# Nanobody changes against a Novosphingobium plasmid stabilization protein

Target: MTFRIERADAARDDLLQIWETIAVEDEATADRQVQRIAEAMTVLADHPRIGPSRDDLRLGLRAFLRTPYLIFYDVDDDSRVVRIVRVIDARRDLEAEFGS

Starting nanobody, numbered sequentially: QVQLVESGGGLVQAGGSLRLSCAASGSTLSSYTMGWYRQAPGKQRELVATIYRRGRPEYADSVKGRFTISRDNAKNTVYLQMNSLKPEDTAVYYCRHVELIGFSIRYYWGQGTQVTVSS

A model of the two together, with the target as the first chain:
Amino acid sequence: MTFRIERADAARDDLLQIWETIAVEDEATADRQVQRIAEAMTVLADHPRIGPSRDDLRLGLRAFLRTPYLIFYDVDDDSRVVRIVRVIDARRDLEAEFGS
Amino acid sequence: QVQLVESGGGLVQAGGSLRLSCAASGSTLSSYTMGWYRQAPGKQRELVATIYRRGRPEYADSVKGRFTISRDNAKNTVYLQMNSLKPEDTAVYYCRHVELIGFSIRYYWGQGTQVTVSS
Repeated sequence: MTFRIERADAARDDLLQIWETIAVEDEATADRQVQRIAEAMTVLADHPRIGPSRDDLRLGLRAFLRTPYLIFYDVDDDSRVVRIVRVIDARRDLEAEFGS
Repeated sequence: QVQLVESGGGLVQAGGSLRLSCAASGSTLSSYTMGWYRQAPGKQRELVATIYRRGRPEYADSVKGRFTISRDNAKNTVYLQMNSLKPEDTAVYYCRHVELIGFSIRYYWGQGTQVTVSS
């Protein structure tokens, strides 16, 4: 039974920023990277808990690596939704991205 | 449905200026990467300028210092200010926007506006 994928506004902005960063040099490469990230989300729809817990960053948060990006998400069992929260380059300071 | 309408083209003498406009309906331009492309007769369509949601605009080498891309969010319009025009700038100019639909990048094109630079 496949979960439904939803995308937070911040994740949309993250994906567009990823596209823009690469597109300065090559738009076709930028398109392919965004597509690869989107294809990885299919795995999360089928296996919502495949990504390790990242409660250290935010309670209920999980992360799924699609090198070089981390797909951050949470799972709502009641509605059967995987919510993509952020998509962040794994080389960045993750506490800065989620810190308060 | 996003629709793009270019305007501001015309005939101008070399050394002159034109300002092209790309008005959008059906969406807010500040949420998208926008660009201007041009196609001269017998040539492939080429990038002229891109304005991103964030960061500095990018320009083709052939137009750097002469052309400026800008955005007016209140009018939902992207502009191309073209100064010091040369005969080789003669082309049909197209506005393009880039958006994310679901998880896919999609490109939308305007119909184009003719720019003719005479010597």

Every structure and outcome here is predicted, and none comes from measurement.

## Y32W, R53W and R54P

What do two tryptophans and a proline do in CDR1 and CDR2? Computed binding drops sharply, so the starting design remains the reference, the design on which changes are made. Binder R53 had salt bridges to target D13 and E20, and R54 a hydrogen bond to target Q17. The variant cannot be placed reliably.

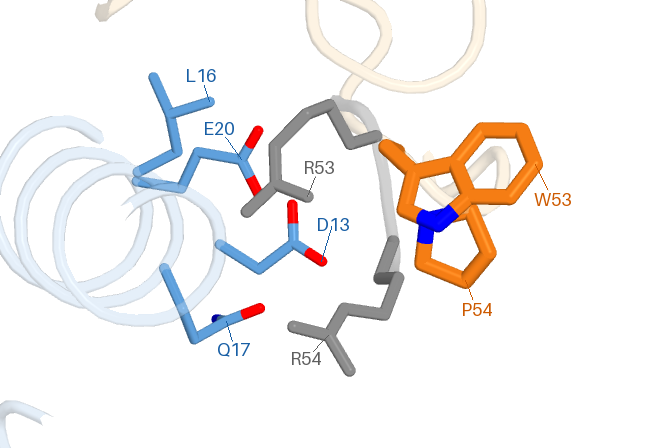
R53W and R54P overlaid on the earlier pose, with old side chains gray, new ones orange, and target D13, L16, Q17 and E20 blue. Only one of the repeated predictions is pictured each time, with dashes for its possible hydrogen bonds; the text goes by what most predictions agree on, which may be fewer bonds.

## R53L, E58W and G102Q

How does removing two CDR2 charges while adding a CDR3 glutamine turn out? The predicted effect is negative. Binder L53 lies against target R12 and D13 without salt bridges, W58 loses the contact with target V24, and Q102 lacks glycine's backbone hydrogen bond to target R7.

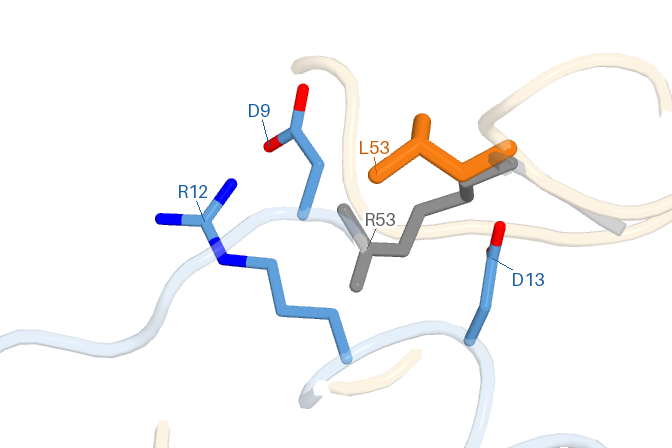
R53L near target D9, R12 and D13, with the old binder overlaid on the new pose.

## S31E, G102Y and F103R

What if CDR1 gains an acid, and CDR3 a tyrosine and an arginine? The variant is a much poorer predicted binder, with no dependable pose. Binder F103 had nestled among target I5, R7, A38 and M41, a largely nonpolar pocket that probably disfavors arginine.

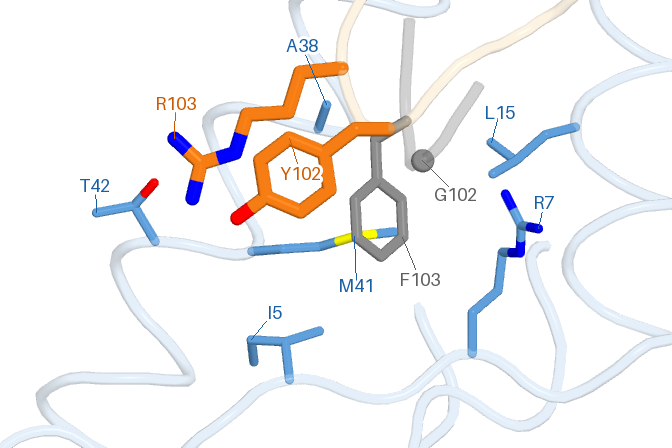
F103R and G102Y overlaid on the earlier pose, near target I5, R7, A38 and M41.

## R53Y, L100Y and Y107F

Do these aromatic side chains suit the site? Computed binding falls steeply, and placement becomes uncertain. Tyrosine may crowd the spot where binder L100 met target R12, L15 and L16, while phenylalanine cannot reproduce Y107's hydrogen bond to target D31.

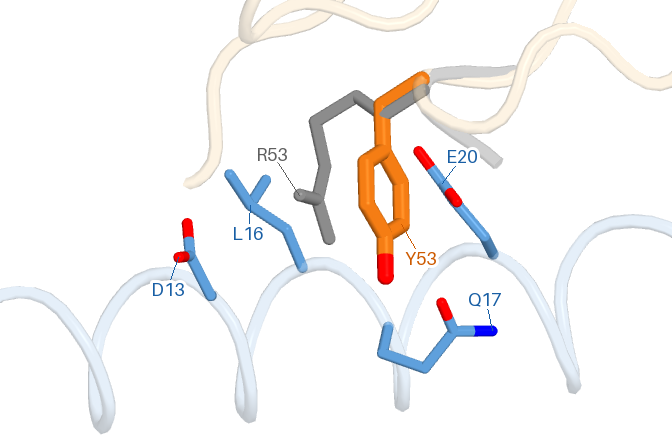
R53Y overlaid on the earlier pose, near target D13, L16, Q17 and E20.

## Y52F, R96D and Y107S

What follows from replacing two tyrosines and reversing a CDR3 charge? The predicted effect is strongly negative, and no trustworthy pose emerges. Binder R96 had paired with target E27, which aspartate would likely repel. Serine also lacks the ring that Y107 laid against target W19.

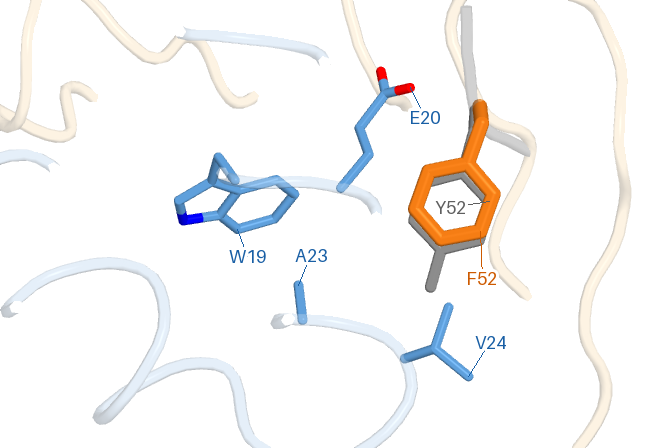
Y52F overlaid on the earlier pose, near target W19, E20, A23 and V24.

## S31T and Y107N

How do small polar residues fare at these positions? Computed binding goes far down. Binder position 31 stays peripheral, but N107 loses tyrosine's hold on target W19 and D31, plausibly the larger cost. The binder's framework Y37 also loses its hydrogen bond to target E27.

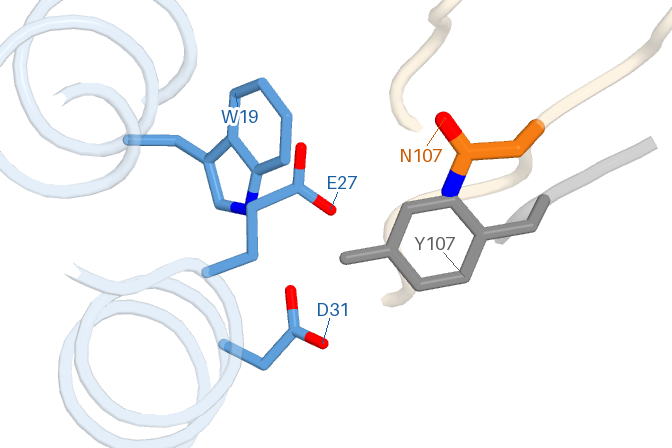
Y107N beside target W19, E27 and D31.

## S31K, L100I and I105V

What comes of a CDR1 lysine and two conservative CDR3 changes? Computed binding goes up, and this variant becomes the reference. Binder I100 still meets target R12, L15 and L16, V105 still meets target W19 and V34, and K31 only grazes target L16. Binder F103 now reaches target I84, although Y107 loses its packing against target D31. The reshaped loop may seat F103 better, but no single change can be credited.

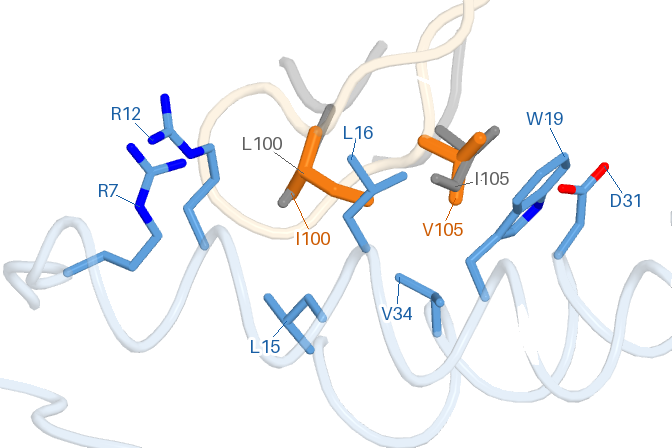
L100I and I105V among target R12, L15, L16, W19 and V34.

## T33V and F103P

Does the site accommodate a CDR1 valine with a CDR3 proline? This is a poorer predicted binder. Binder V33 touches target E20 but lacks threonine's hydroxyl for bonding to it. P103 retains only target R7 from the phenylalanine pocket, and neighboring G102 loses its backbone hydrogen bond.

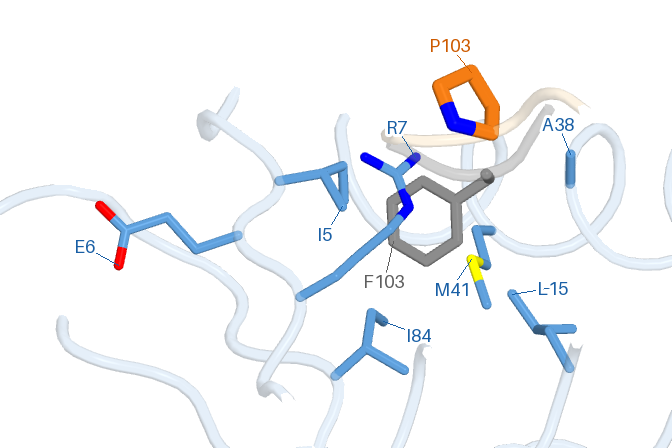
F103P with target I5, R7, A38, M41 and I84.

## Y52M, R53Q and I100W

What happens with two flexible CDR2 residues and a CDR3 tryptophan? Computed binding declines greatly, leaving no reliable pose. Binder Y52 had rested on target E20 and V24. Tryptophan, like tyrosine earlier, may be too bulky at position 100, though neither is tested alone.

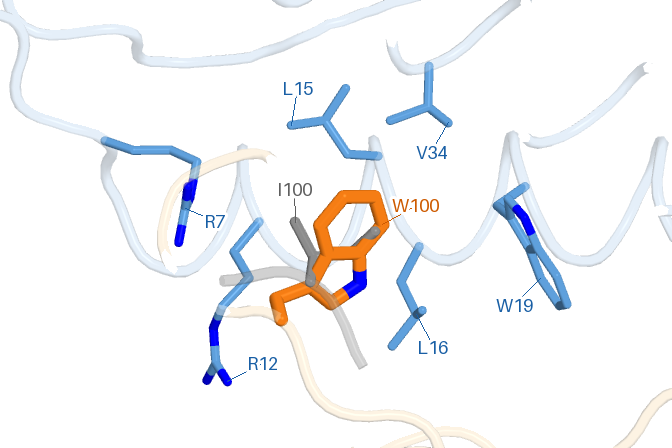
I100W with target R12, L15, L16 and W19.

## R53P and V98T

How does a CDR2 proline combine with a CDR3 threonine? The predicted effect is negative, and the binder shifts. Its P53 touches target D13 and L16 but gives up arginine's polar bonds. Binder T98 gains a hydrogen bond to target E20, while T33 loses its own and Y37 loses its bond to target E27.

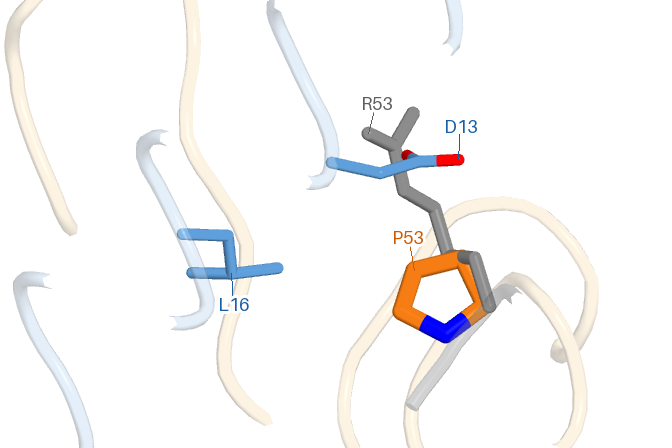
R53P near target D13 and L16, with the old binder overlaid on the new pose.

## L29V, R53S and I101V

What does shortening one side chain in each CDR do? It gives a better predicted binder, which becomes the reference. Binder S53 hydrogen-bonds to target E20 through both backbone and side chain, suggesting that a compact donor can replace the salt bridge. V29 makes no lasting contact and V101 only brushes target R7. The gain comes even though binder E58 leaves target V24 and K31 approaches the like charge of target R12.

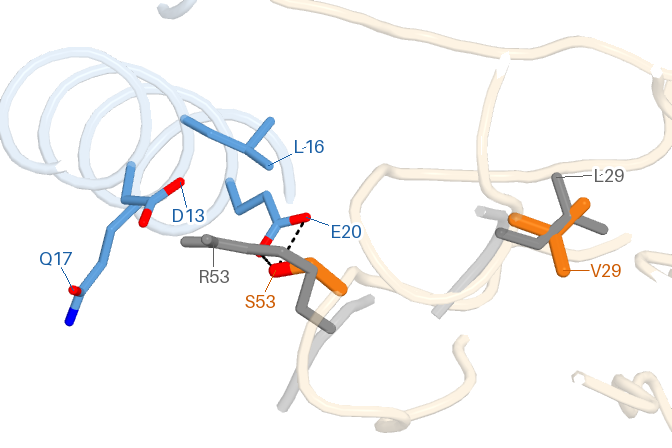
R53S and L29V, shown with target D13, L16, Q17 and E20.

## T33S, R96N and Y107W

Can two smaller residues be paired with a larger ring? Computed binding plunges, and the pose is unresolved. Asparagine cannot form binder R96's salt bridge to target E27, and tryptophan may fit poorly where Y107 bonded to target D31.

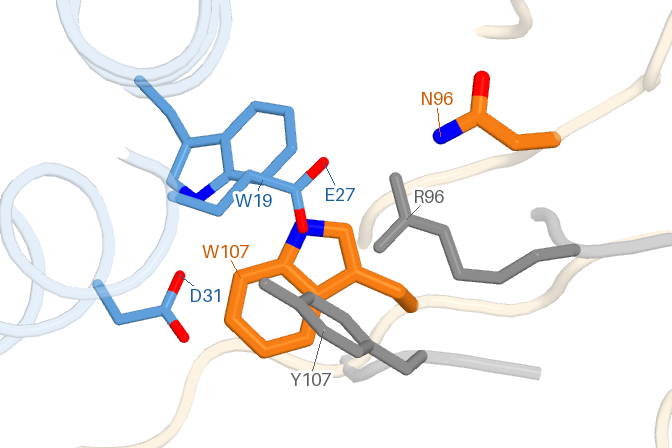
Y107W and R96N with target W19, E27 and D31.

## Y52F and R96D

How do these two changes fare when binder Y107 stays? The predicted effect is again strongly negative. Binder F52 preserves the packing on target E20 and V24, whereas D96 loses the link to target E27. That points to the charge reversal as the likelier cause.

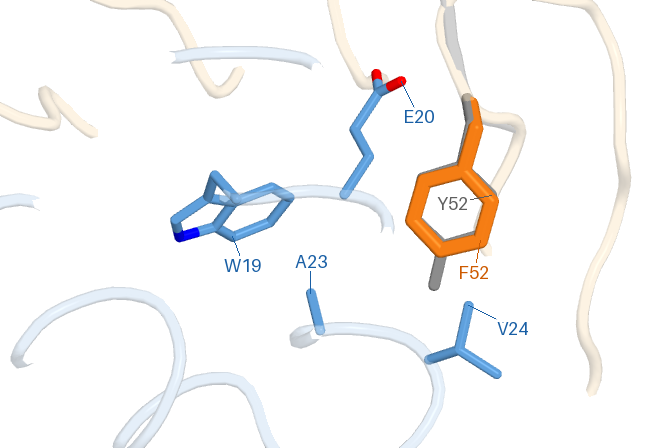
Y52F beside target W19, E20, A23 and V24.

## R54P and F103L

What if CDR2 takes a proline and CDR3 trades a ring for leucine? The result is a far poorer predicted binder. Binder P54 loses the hydrogen bond to target Q17. L103 reaches only target A38, suggesting that this pocket needs size and shape as well as hydrophobicity.

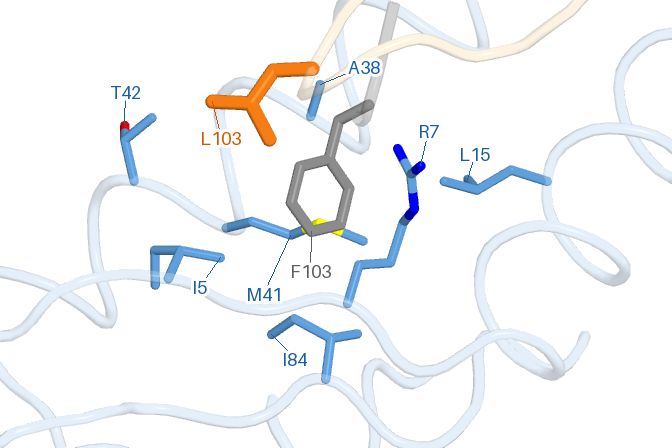
F103L with target I5, R7, A38, M41 and I84.

## R96W, V98I and Y107F

Does a more hydrophobic CDR3 suit this target? Computed binding goes down markedly, with no credible placement. The changes remove the groups that bonded to target E27 and D31, probably leaving those acids poorly partnered.

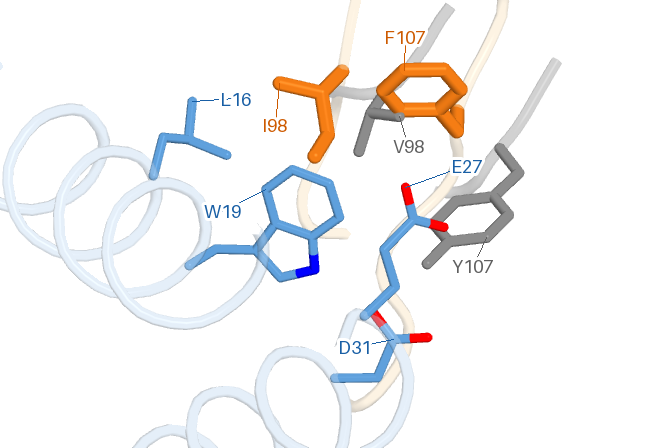
Y107F and V98I with target L16, W19, E27 and D31.

## Y32V and E99D

What results from a smaller CDR1 residue and a shorter CDR3 acid? The predicted effect is positive, making this variant the reference. Binder V32 gives up tyrosine's hydrogen bond to target R12, but D99 forms a salt bridge to that arginine, where E99 had no stable contact. Binder K31 now bonds to target R12 through its backbone, and their charges are no longer close. Better pairing around this arginine plausibly explains the gain.

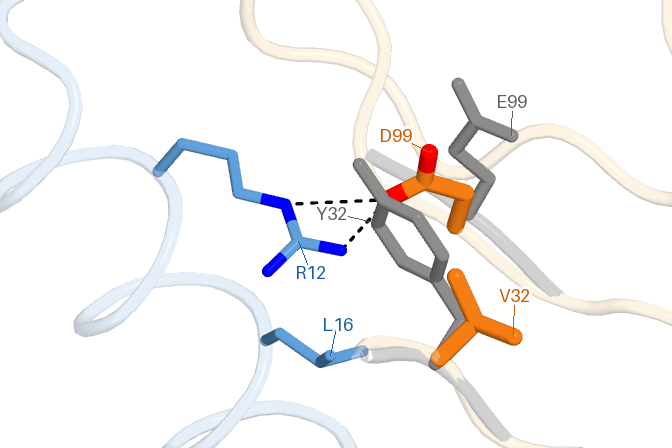
Y32V and E99D beside target R12 and L16.

## Y52G, S53P and Y107F

How do glycine and proline in CDR2 work with a CDR3 phenylalanine? Computed binding goes down. Binder G52 loses the ring's packing, P53 cannot donate hydrogen bonds to target E20, and F107 has no persistent contact. New packing of the binder's framework L47 on target A23 and V24 apparently does not compensate.

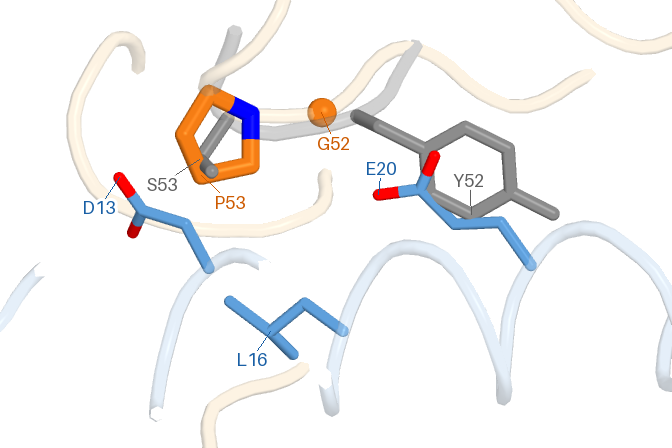
S53P and Y52G near target D13, L16 and E20, with the old binder overlaid on the new pose.

## R56H, V98F and F103L

What if CDR3's phenylalanine changes position and CDR2 gains a histidine? This is a much poorer predicted binder. Binder position 56 stays off the interface, and F98 touches target L16 as well as W19. L103 again holds only target A38, so an underfilled pocket is a likely contributor.

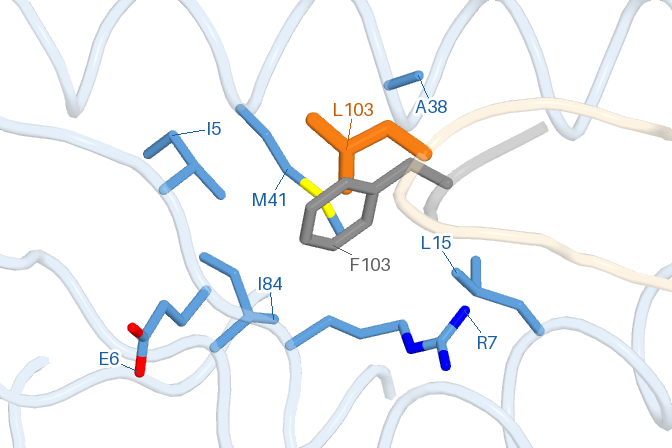
F103L with target I5, R7, A38, M41 and I84.

## V32S, V98L and F103Y

What do two added hydroxyls and a longer aliphatic residue bring? The predicted effect is large and negative. Binder S32 remains marginal, and L98 still meets target W19. Y103 hydrogen-bonds to the backbone of target I5 but loses target A38 and I84, perhaps because its hydroxyl keeps the ring from settling fully.

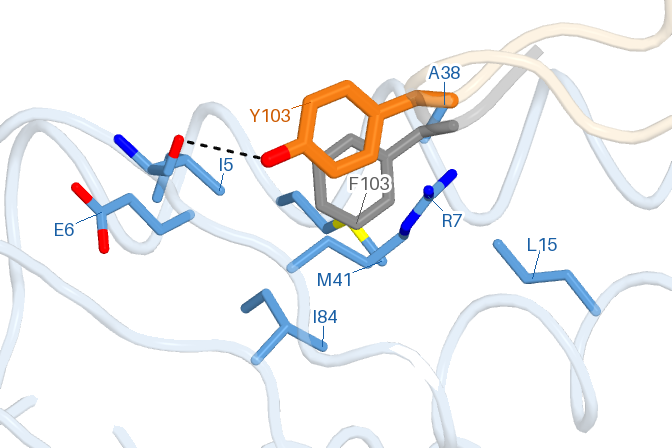
F103Y with target I5, R7, A38, M41 and I84.

## What this target wants from a binder

The best design carries L29V, S31K, Y32V, R53S, E99D, L100I, I101V and I105V. It is a far better predicted binder than the start, with a confidently modelled interface.

Final nanobody: QVQLVESGGGLVQAGGSLRLSCAASGSTVSKVTMGWYRQAPGKQRELVATIYSRGRPEYADSVKGRFTISRDNAKNTVYLQMNSLKPEDTAVYYCRHVDIVGFSVRYYWGQGTQVTVSS

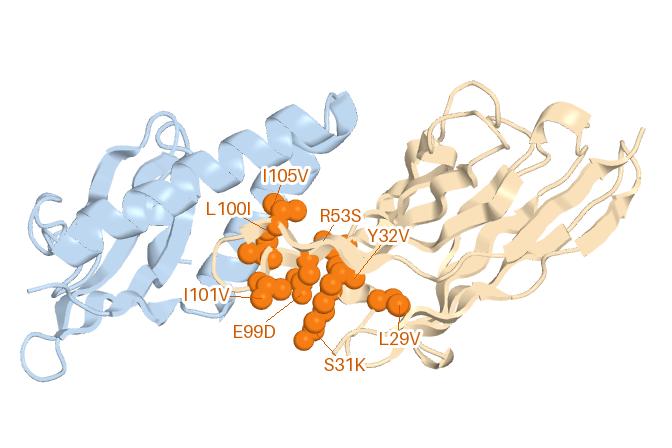
The final complex, with the target pale blue, the binder pale orange and side chains that differ from the start as orange spheres.

The predictions favor a closely fitted nonpolar CDR3. Binder F103 fills the pocket of target I5, R7, A38, M41 and I84, with G102 bonding to target R7 beside it. The binder's compact V98, I100 and V105 cover target L15, L16, W19 and V34, while its Y52 ring rests on target E20 and V24.

Around this core, they favor a partner for each polar group: binder R96 and Y37 for target E27, Y107 for target D31, T33 and S53 for target E20, R54 for target Q17, and D99 and the K31 backbone for target R12.

They disfavor replacing binder F103, R96 or Y107, putting large rings at position 100, and introducing proline at 53 or 54. Because every variant combines changes, these preferences for single positions remain inferences.